# Side-chain changes in a nanobody against a Francisella tularensis ABC transporter family protein

The target, an ABC transporter family protein from Francisella tularensis or possibly one domain of it: MLVGFLNLKKSMHTSQLQDNTRIINSQQQALITLENVTITKQDGVLLENISFFLTKGEGLFIHGRIGIGKTSLLRVINGHSDNFIGKITLNKIPKILFLSQRPYFPEDDFKRAVFYPFFANIPTDDEFKQILGFLGIGYLAKFINSIHEWRNILSCGEQQKLRLCKIFTKAYDLILLDEATSNIDAKSEKKSINYLRIKV

The starting nanobody: QVQLQESGGGLVQAGGSLRLSCTTSGFPRINLIISWFRQAPGEEREFVGRINVDSGYTRYADSVKGRFTISRDNAKNTFYLQMNSLKTEDTAVYYCAARYRFFPRYYWGQGTQVTVSS

The predicted pose of the binder on its target:
Amino acid sequence: MLVGFLNLKKSMHTSQLQDNTRIINSQQQALITLENVTITKQDGVLLENISFFLTKGEGLFIHGRIGIGKTSLLRVINGHSDNFIGKITLNKIPKILFLSQRPYFPEDDFKRAVFYPFFANIPTDDEFKQILGFLGIGYLAKFINSIHEWRNILSCGEQQKLRLCKIFTKAYDLILLDEATSNIDAKSEKKSINYLRIKV
Amino acid sequence: QVQLQESGGGLVQAGGSLRLSCTTSGFPRINLIISWFRQAPGEEREFVGRINVDSGYTRYADSVKGRFTISRDNAKNTFYLQMNSLKTEDTAVYYCAARYRFFPRYYWGQGTQVTVSS
Repeated sequence: MLVGFLNLKKSMHTSQLQDNTRIINSQQQALITLENVTITKQDGVLLENISFFLTKGEGLFIHGRIGIGKTSLLRVINGHSDNFIGKITLNKIPKILFLSQRPYFPEDDFKRAVFYPFFANIPTDDEFKQILGFLGIGYLAKFINSIHEWRNILSCGEQQKLRLCKIFTKAYDLILLDEATSNIDAKSEKKSINYLRIKV
Repeated sequence: QVQLQESGGGLVQAGGSLRLSCTTSGFPRINLIISWFRQAPGEEREFVGRINVDSGYTRYADSVKGRFTISRDNAKNTFYLQMNSLKTEDTAVYYCAARYRFFPRYYWGQGTQVTVSS
């Protein structure tokens, strides 16, 4: 898996009256390409000069200070926001999974809470146990078939790992992770660093 | 628990064919990639080929393209490496490996010896 870093820089300029473009080019090798993308809000610029591309099997770590605009960037990439200037090219309409920094766990059966809202794709209990073991949280299998206010009894670290179970619900083309710290990469340096992870 | 088991290795003459099997159990199937690697004595483990279980898409190392083919048996969770036109340089221990897309960790089988005699 190829891993890159992108350091976001706060914009020092206000960009004016430029088009955004989001297109599908099935001839493009990269799943997603950003060319000179500027992330905007209401009347201003959050981030400027974002350019990168990701091909199948590649990943990108995007990090910066908390509040610099990482979530706005992810919303633009995910297609939930058109608040940008520049060009975004996709080689197909991607199946995207967006994992927010603060996952929601409803008070429900453990498996249903972990896989909310993807109920049509819930794995079997045996598969779920394997997924938990794979993520290094196999001891949480004790909660299968129980109901709790999960945010009250699970640590922040446990909740961060549990949200990754959703990756196993569909063959996604693109995973967008909004997080401060991650252990997805078994070789990652565990530090108090804000990460955004984009994986194809 | 997850398990990979290779079988089908052995001795074969150059120009011959051999089919290796990799039987998997306990792996959730979504995002699963099954790969074959090989290692000759004193050398690093070398990629041979892989199959994306979701799509069926295969990819091969240049050294084996056109000679080796990966396929699967849906009913048995078994993956095959068909090796044709074998050369003495194909002699190695062949490993089946599993990983998930988006995660770098490999699960490895025990390996099976393939020996190609001239």

In the starting model, the nanobody's CDR3 covered a hydrophobic, largely helical surface that included target F134, L135, I167, F168 and I175. CDR1 lay against target Q130 and I131 and the stretch from I167 to K170, while CDR2 touched target A171. Residues are numbered sequentially along each chain, not by an antibody scheme. Every structure and binding effect described here was computed, not measured.

## 1. F102M+F103R

The F102M+F103R mutant was predicted to fall far short of the reference, initially the starting design. In CDR3, F102 had packed against target I167, I175, K199 and V200, and F103 against target F134, L135, I167 and F168. The mutant could not be placed reliably. A charge on that greasy patch was plausibly costly, but the two changes were not separated.

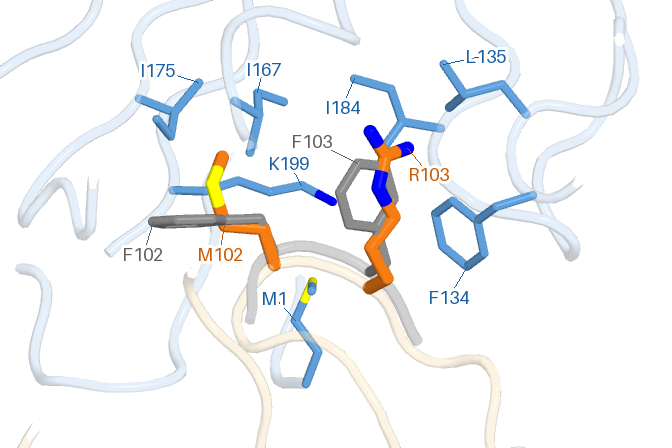
F102M+F103R laid onto the earlier pose near target F134, L135, I167 and I175, with old side chains gray, new ones orange and target residues blue. Only one of the repeated predictions is pictured each time, with dashes for its possible hydrogen bonds; the text follows the consensus of the predictions, so the two can differ.

## 2. F102Y

For F102Y, the computed outcome was a large loss against the reference. Tyrosine added only a hydroxyl, yet no convincing binding mode remained. The surroundings of target I167 and I175 may have offered that polar group neither room nor a partner.

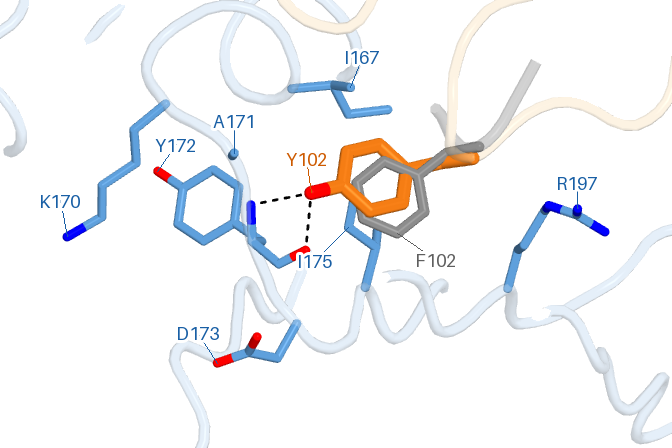
F102Y with target I167, Y172, D173 and I175.

## 3. R105E

The sequence carrying R105E was predicted to bind about as tightly as the reference. R105 in CDR3 had only grazed target F134, and the glutamate made no lasting contact, which probably explained why reversing the charge mattered so little. The reference stayed as it was.

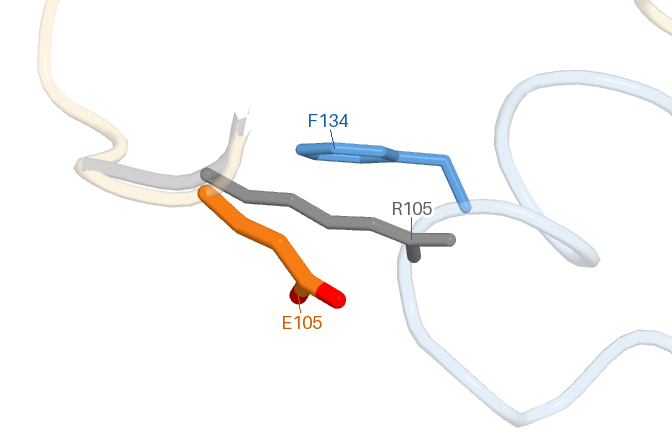
R105E beside target F134.

## 4. P28L+R105E

With P28L+R105E, the prediction was greatly improved binding. In CDR1, P28 had rested on target Q130 and I131. Leucine kept both and reached target E127 and F168, while the backbones of binder G26 and L28 gained hydrogen bonds to target Q130. E105 again had no stable partner.

Since R105E alone had been neutral, the gain most likely came from leucine covering more of the helical surface, perhaps helped by a backbone freed of the proline ring. Both changes entered the reference.

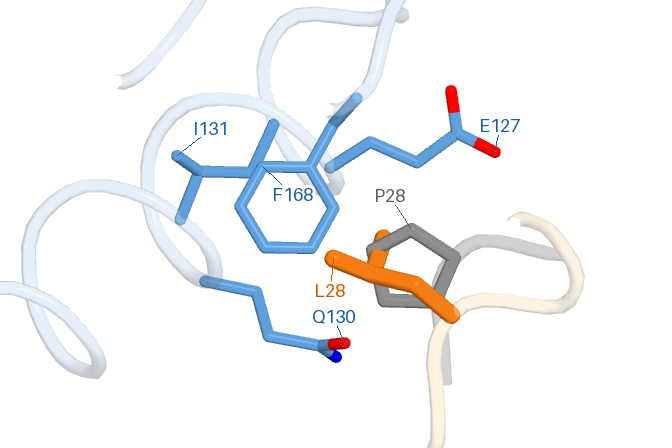
P28L among target E127, Q130, I131 and F168.

## 5. P104E

Once P104E was added, the reference was outperformed in predicted binding. The CDR3 proline had made no consistent contact, whereas glutamate formed a salt bridge with target K199, and binder F102 picked up target L60. A complementary charge beside the hydrophobic patch seemed the likely benefit, and this mutant became the reference.

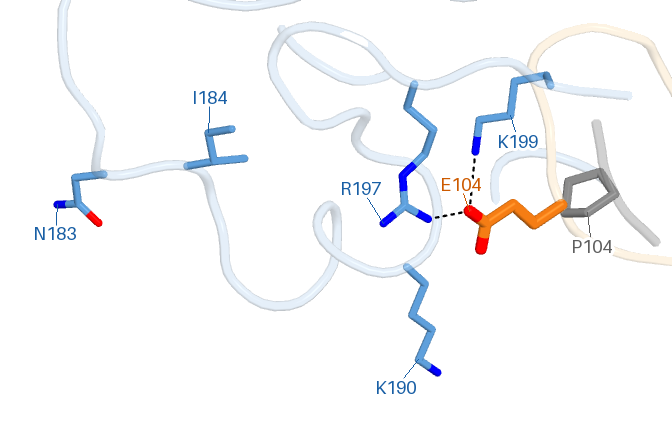
P104E with target K190, R197 and K199.

## 6. L28I+Y100L

The L28I+Y100L mutant was predicted to perform far below the reference. Isoleucine at binder position 28 held target I131 and F168 but lost E127 and Q130. In CDR3, L100 still met target F134 and F168, as the tyrosine had. Either the β-branched shape or the missing aromatic ring could have been responsible.

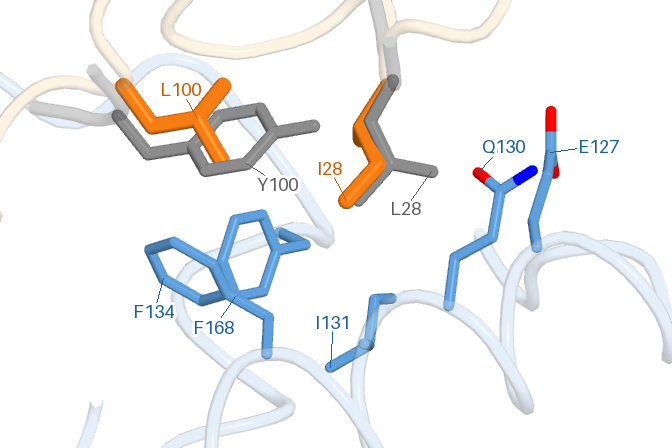
L28I+Y100L with target E127, Q130, I131, F134 and F168.

## 7. R101K+E104D

Against the reference, R101K+E104D was a wash in computed binding. Binder R101 had hydrogen-bonded to the backbones of target E58 and Y172; lysine kept the Y172 bond and lay against E58 and G59. The shorter D104 traded the salt bridge to target K199 for hydrogen bonds with S192 and N194, which may have compensated. Neither change was kept.

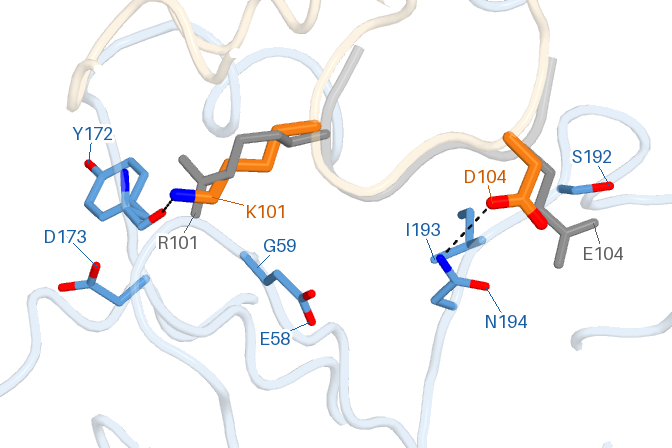
R101K+E104D with target E58, G59, Y172, S192 and N194.

## 8. I30F

The sequence containing I30F had essentially unchanged predicted affinity. The CDR1 ring retained target F168 and K170 and exchanged A171 for N121 and T169, while binder R29 gained a salt bridge to target E127. These added contacts brought no evident benefit, and I30 stayed.

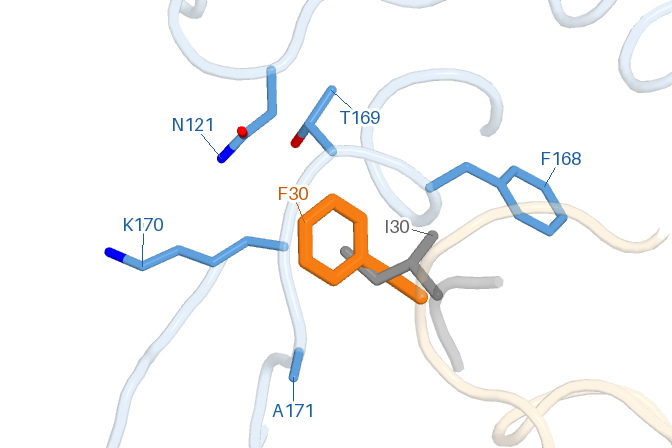
I30F among target N121, F168, T169, K170 and A171.

## 9. F27S

For F27S, the prediction was weaker binding than the reference. F27 in CDR1 had only brushed target Q130, whereas serine hydrogen-bonded to both D126 and Q130. However, the nanobody shifted, and CDR2 lost the salt bridge from R50 to target E58 and the hydrogen bond from N52 to the backbone of target G57. The phenylalanine may have supported the loop shape that set the pose.

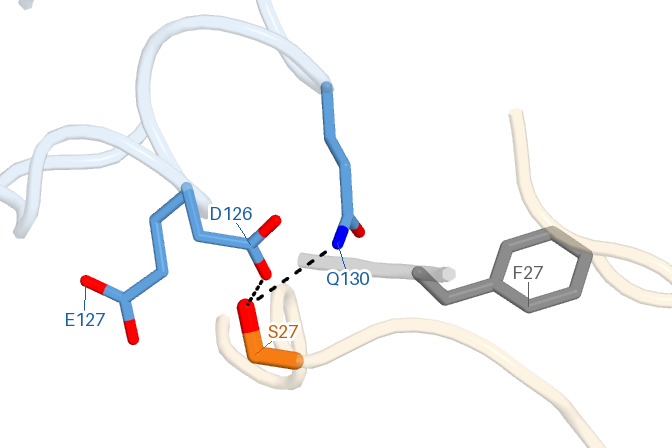
F27S near target D126, E127 and Q130, with the old binder laid onto the new pose.

## 10. N52D+R101K

With N52D+R101K in place, the reference was matched in modelled binding. In CDR2, aspartate lost the asparagine's hydrogen bond to the backbone of target G57 and scarcely reached that residue. Binder K101 again held the backbone of target Y172. The G57 bond appeared dispensable in this setting, and neither change was carried forward.

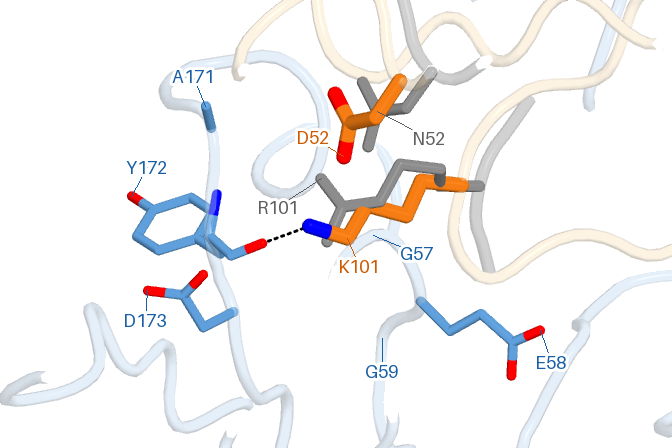
N52D+R101K with target G57, E58, G59 and Y172.

## 11. S55T+F103G

The S55T+F103G mutant fell far behind the reference in predicted binding and had no trustworthy pose. S55 in CDR2 had been only marginally in contact with target G57, while glycine at 103 removed the whole ring from target F134, L135, I167 and F168. That made F103G the likelier cause, although it was not tested alone.

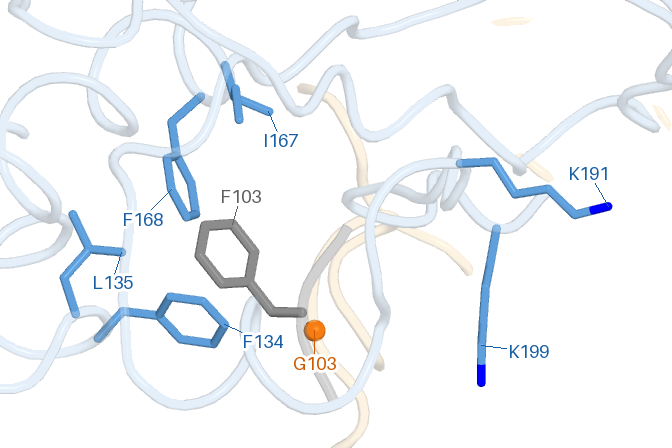
F103G with target F134, L135, I167 and F168.

## 12. L28I+N31D

The computed result of L28I+N31D was a large loss relative to the reference. Binder I28 again failed to reach target E127. Binder N31 had hydrogen-bonded to the backbone of target I167, and aspartate, lacking the amide donor, merely skimmed that region. Both mutants containing L28I fared badly, but each carried another change that could account for it.

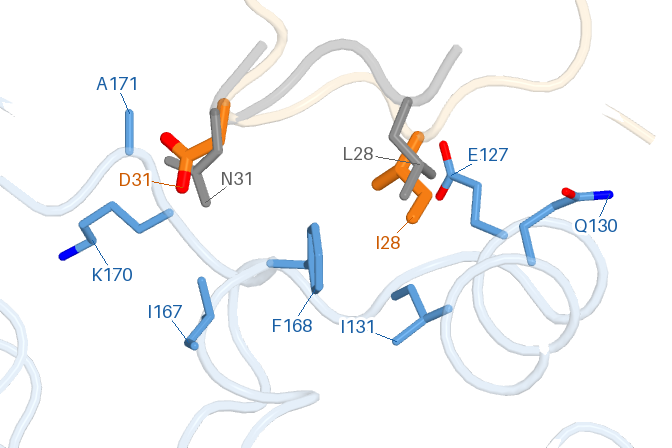
L28I+N31D with target E127, Q130, I131, I167 and F168.

## 13. F103Y

The sequence with F103Y was predicted to bind much more loosely. Tyrosine kept target F134 but lost L135, I167 and F168. The pose moved, breaking the links from binder R50 and N52 to target E58 and G57. Presumably the hydroxyl could not be buried where the plain ring had sat.

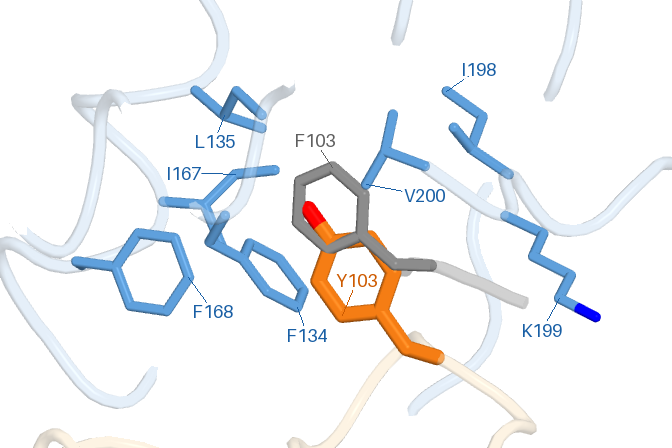
F103Y near target F134, L135, I167 and F168.

## 14. F103V

For F103V, the call was sharply weakened binding in the model, with no dependable pose. Valine preserved the hydrophobic character but was probably too short to span target F134, L135, I167 and F168. Together with F103Y, this suggested a need for both size and an apolar tip.

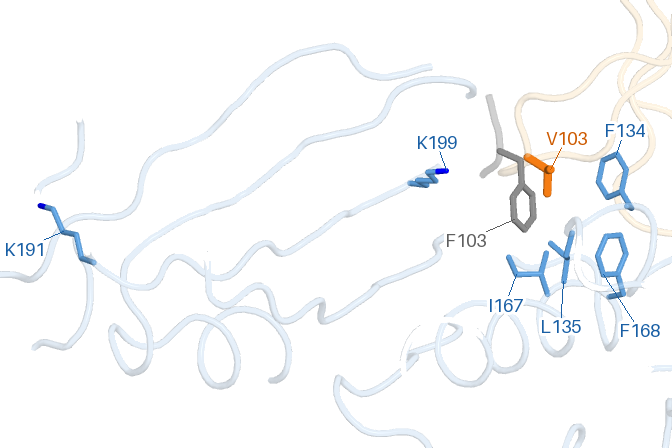
F103V with target F134, L135, I167 and F168.

## 15. F27T

When F27T went in, the reference remained the better predicted binder. Like serine, threonine hydrogen-bonded to target D126 and Q130 in a shifted pose. Binder L28 lost target E127, and the same CDR2 links to target E58 and G57 disappeared. The repetition suggested that these local polar bonds did not repay the loss of the ring.

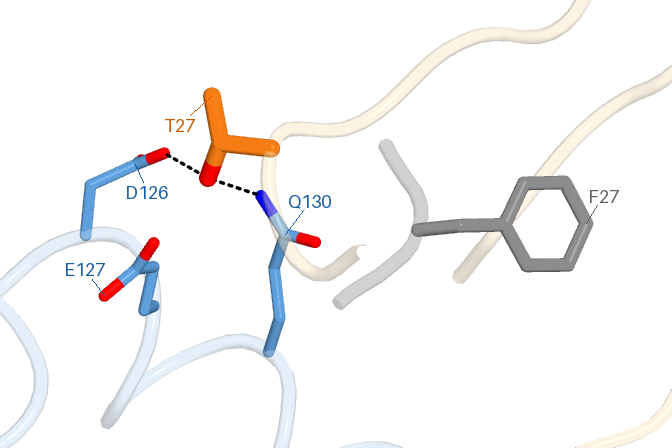
F27T near target D126, E127 and Q130, with the old binder laid onto the new pose.

## 16. F102E+Y107N

The F102E+Y107N mutant was predicted to underperform the reference by a wide margin, and its placement was uncertain. In the reference, binder F102 sat among target G59, L60, F61, I167, Y172 and I175, and binder Y107 leaned on target F134. A carboxylate in that mostly apolar recess was a likely penalty, though Y107N may have contributed.

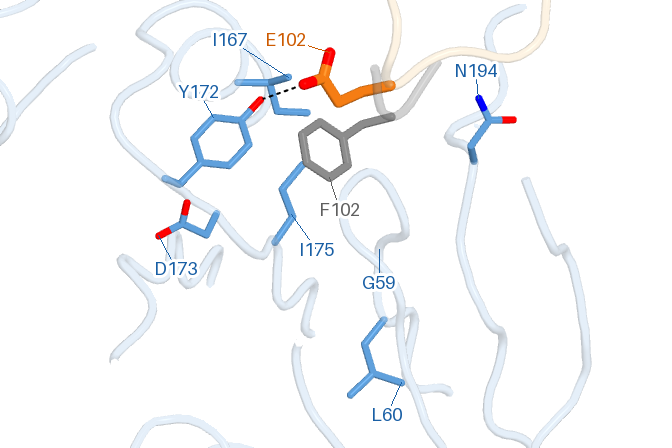
F102E with target G59, L60, I167, Y172 and I175.

## The resulting design and what the target wants

The best design carried P28L+P104E+R105E and was predicted to bind far better than the starting nanobody.

Its sequence: QVQLQESGGGLVQAGGSLRLSCTTSGFLRINLIISWFRQAPGEEREFVGRINVDSGYTRYADSVKGRFTISRDNAKNTFYLQMNSLKTEDTAVYYCAARYRFFEEYYWGQGTQVTVSS

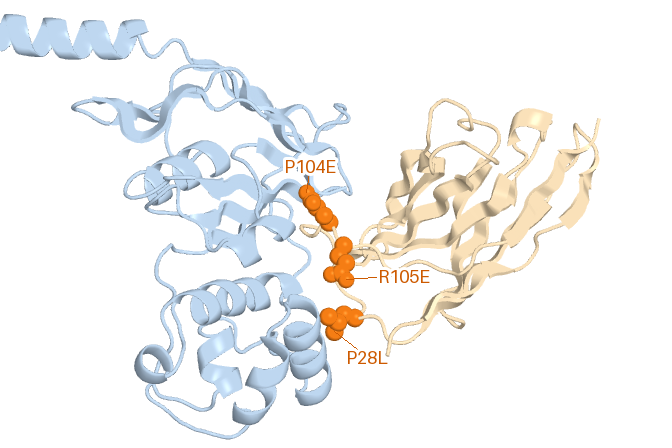
The whole final complex, with the target pale blue, the binder pale orange and side chains that differ from the start as orange spheres.

The predictions favored a hydrophobic center built on binder F102 and F103, the first near target I167 and I175 and the second across F134, L135, I167 and F168. Every mutant that altered either ring fared far worse, even when the replacement was tyrosine. Around that center, they favored leucine at binder position 28 against target E127, Q130, I131 and F168, and an acidic residue at 104, where glutamate paired with target K199.

The models also favored keeping binder F27 over a small polar residue, despite its scant direct contact. Binder N31, Y100 and Y107 were changed only in losing pairs, so retaining them and avoiding L28I is the cautious reading. Binder positions 30, 52, 101 and 105 tolerated the changes tried without evident gain. Above all, the predictions argued against adding polarity or charge at 102 and 103, or shrinking the side chain at 103.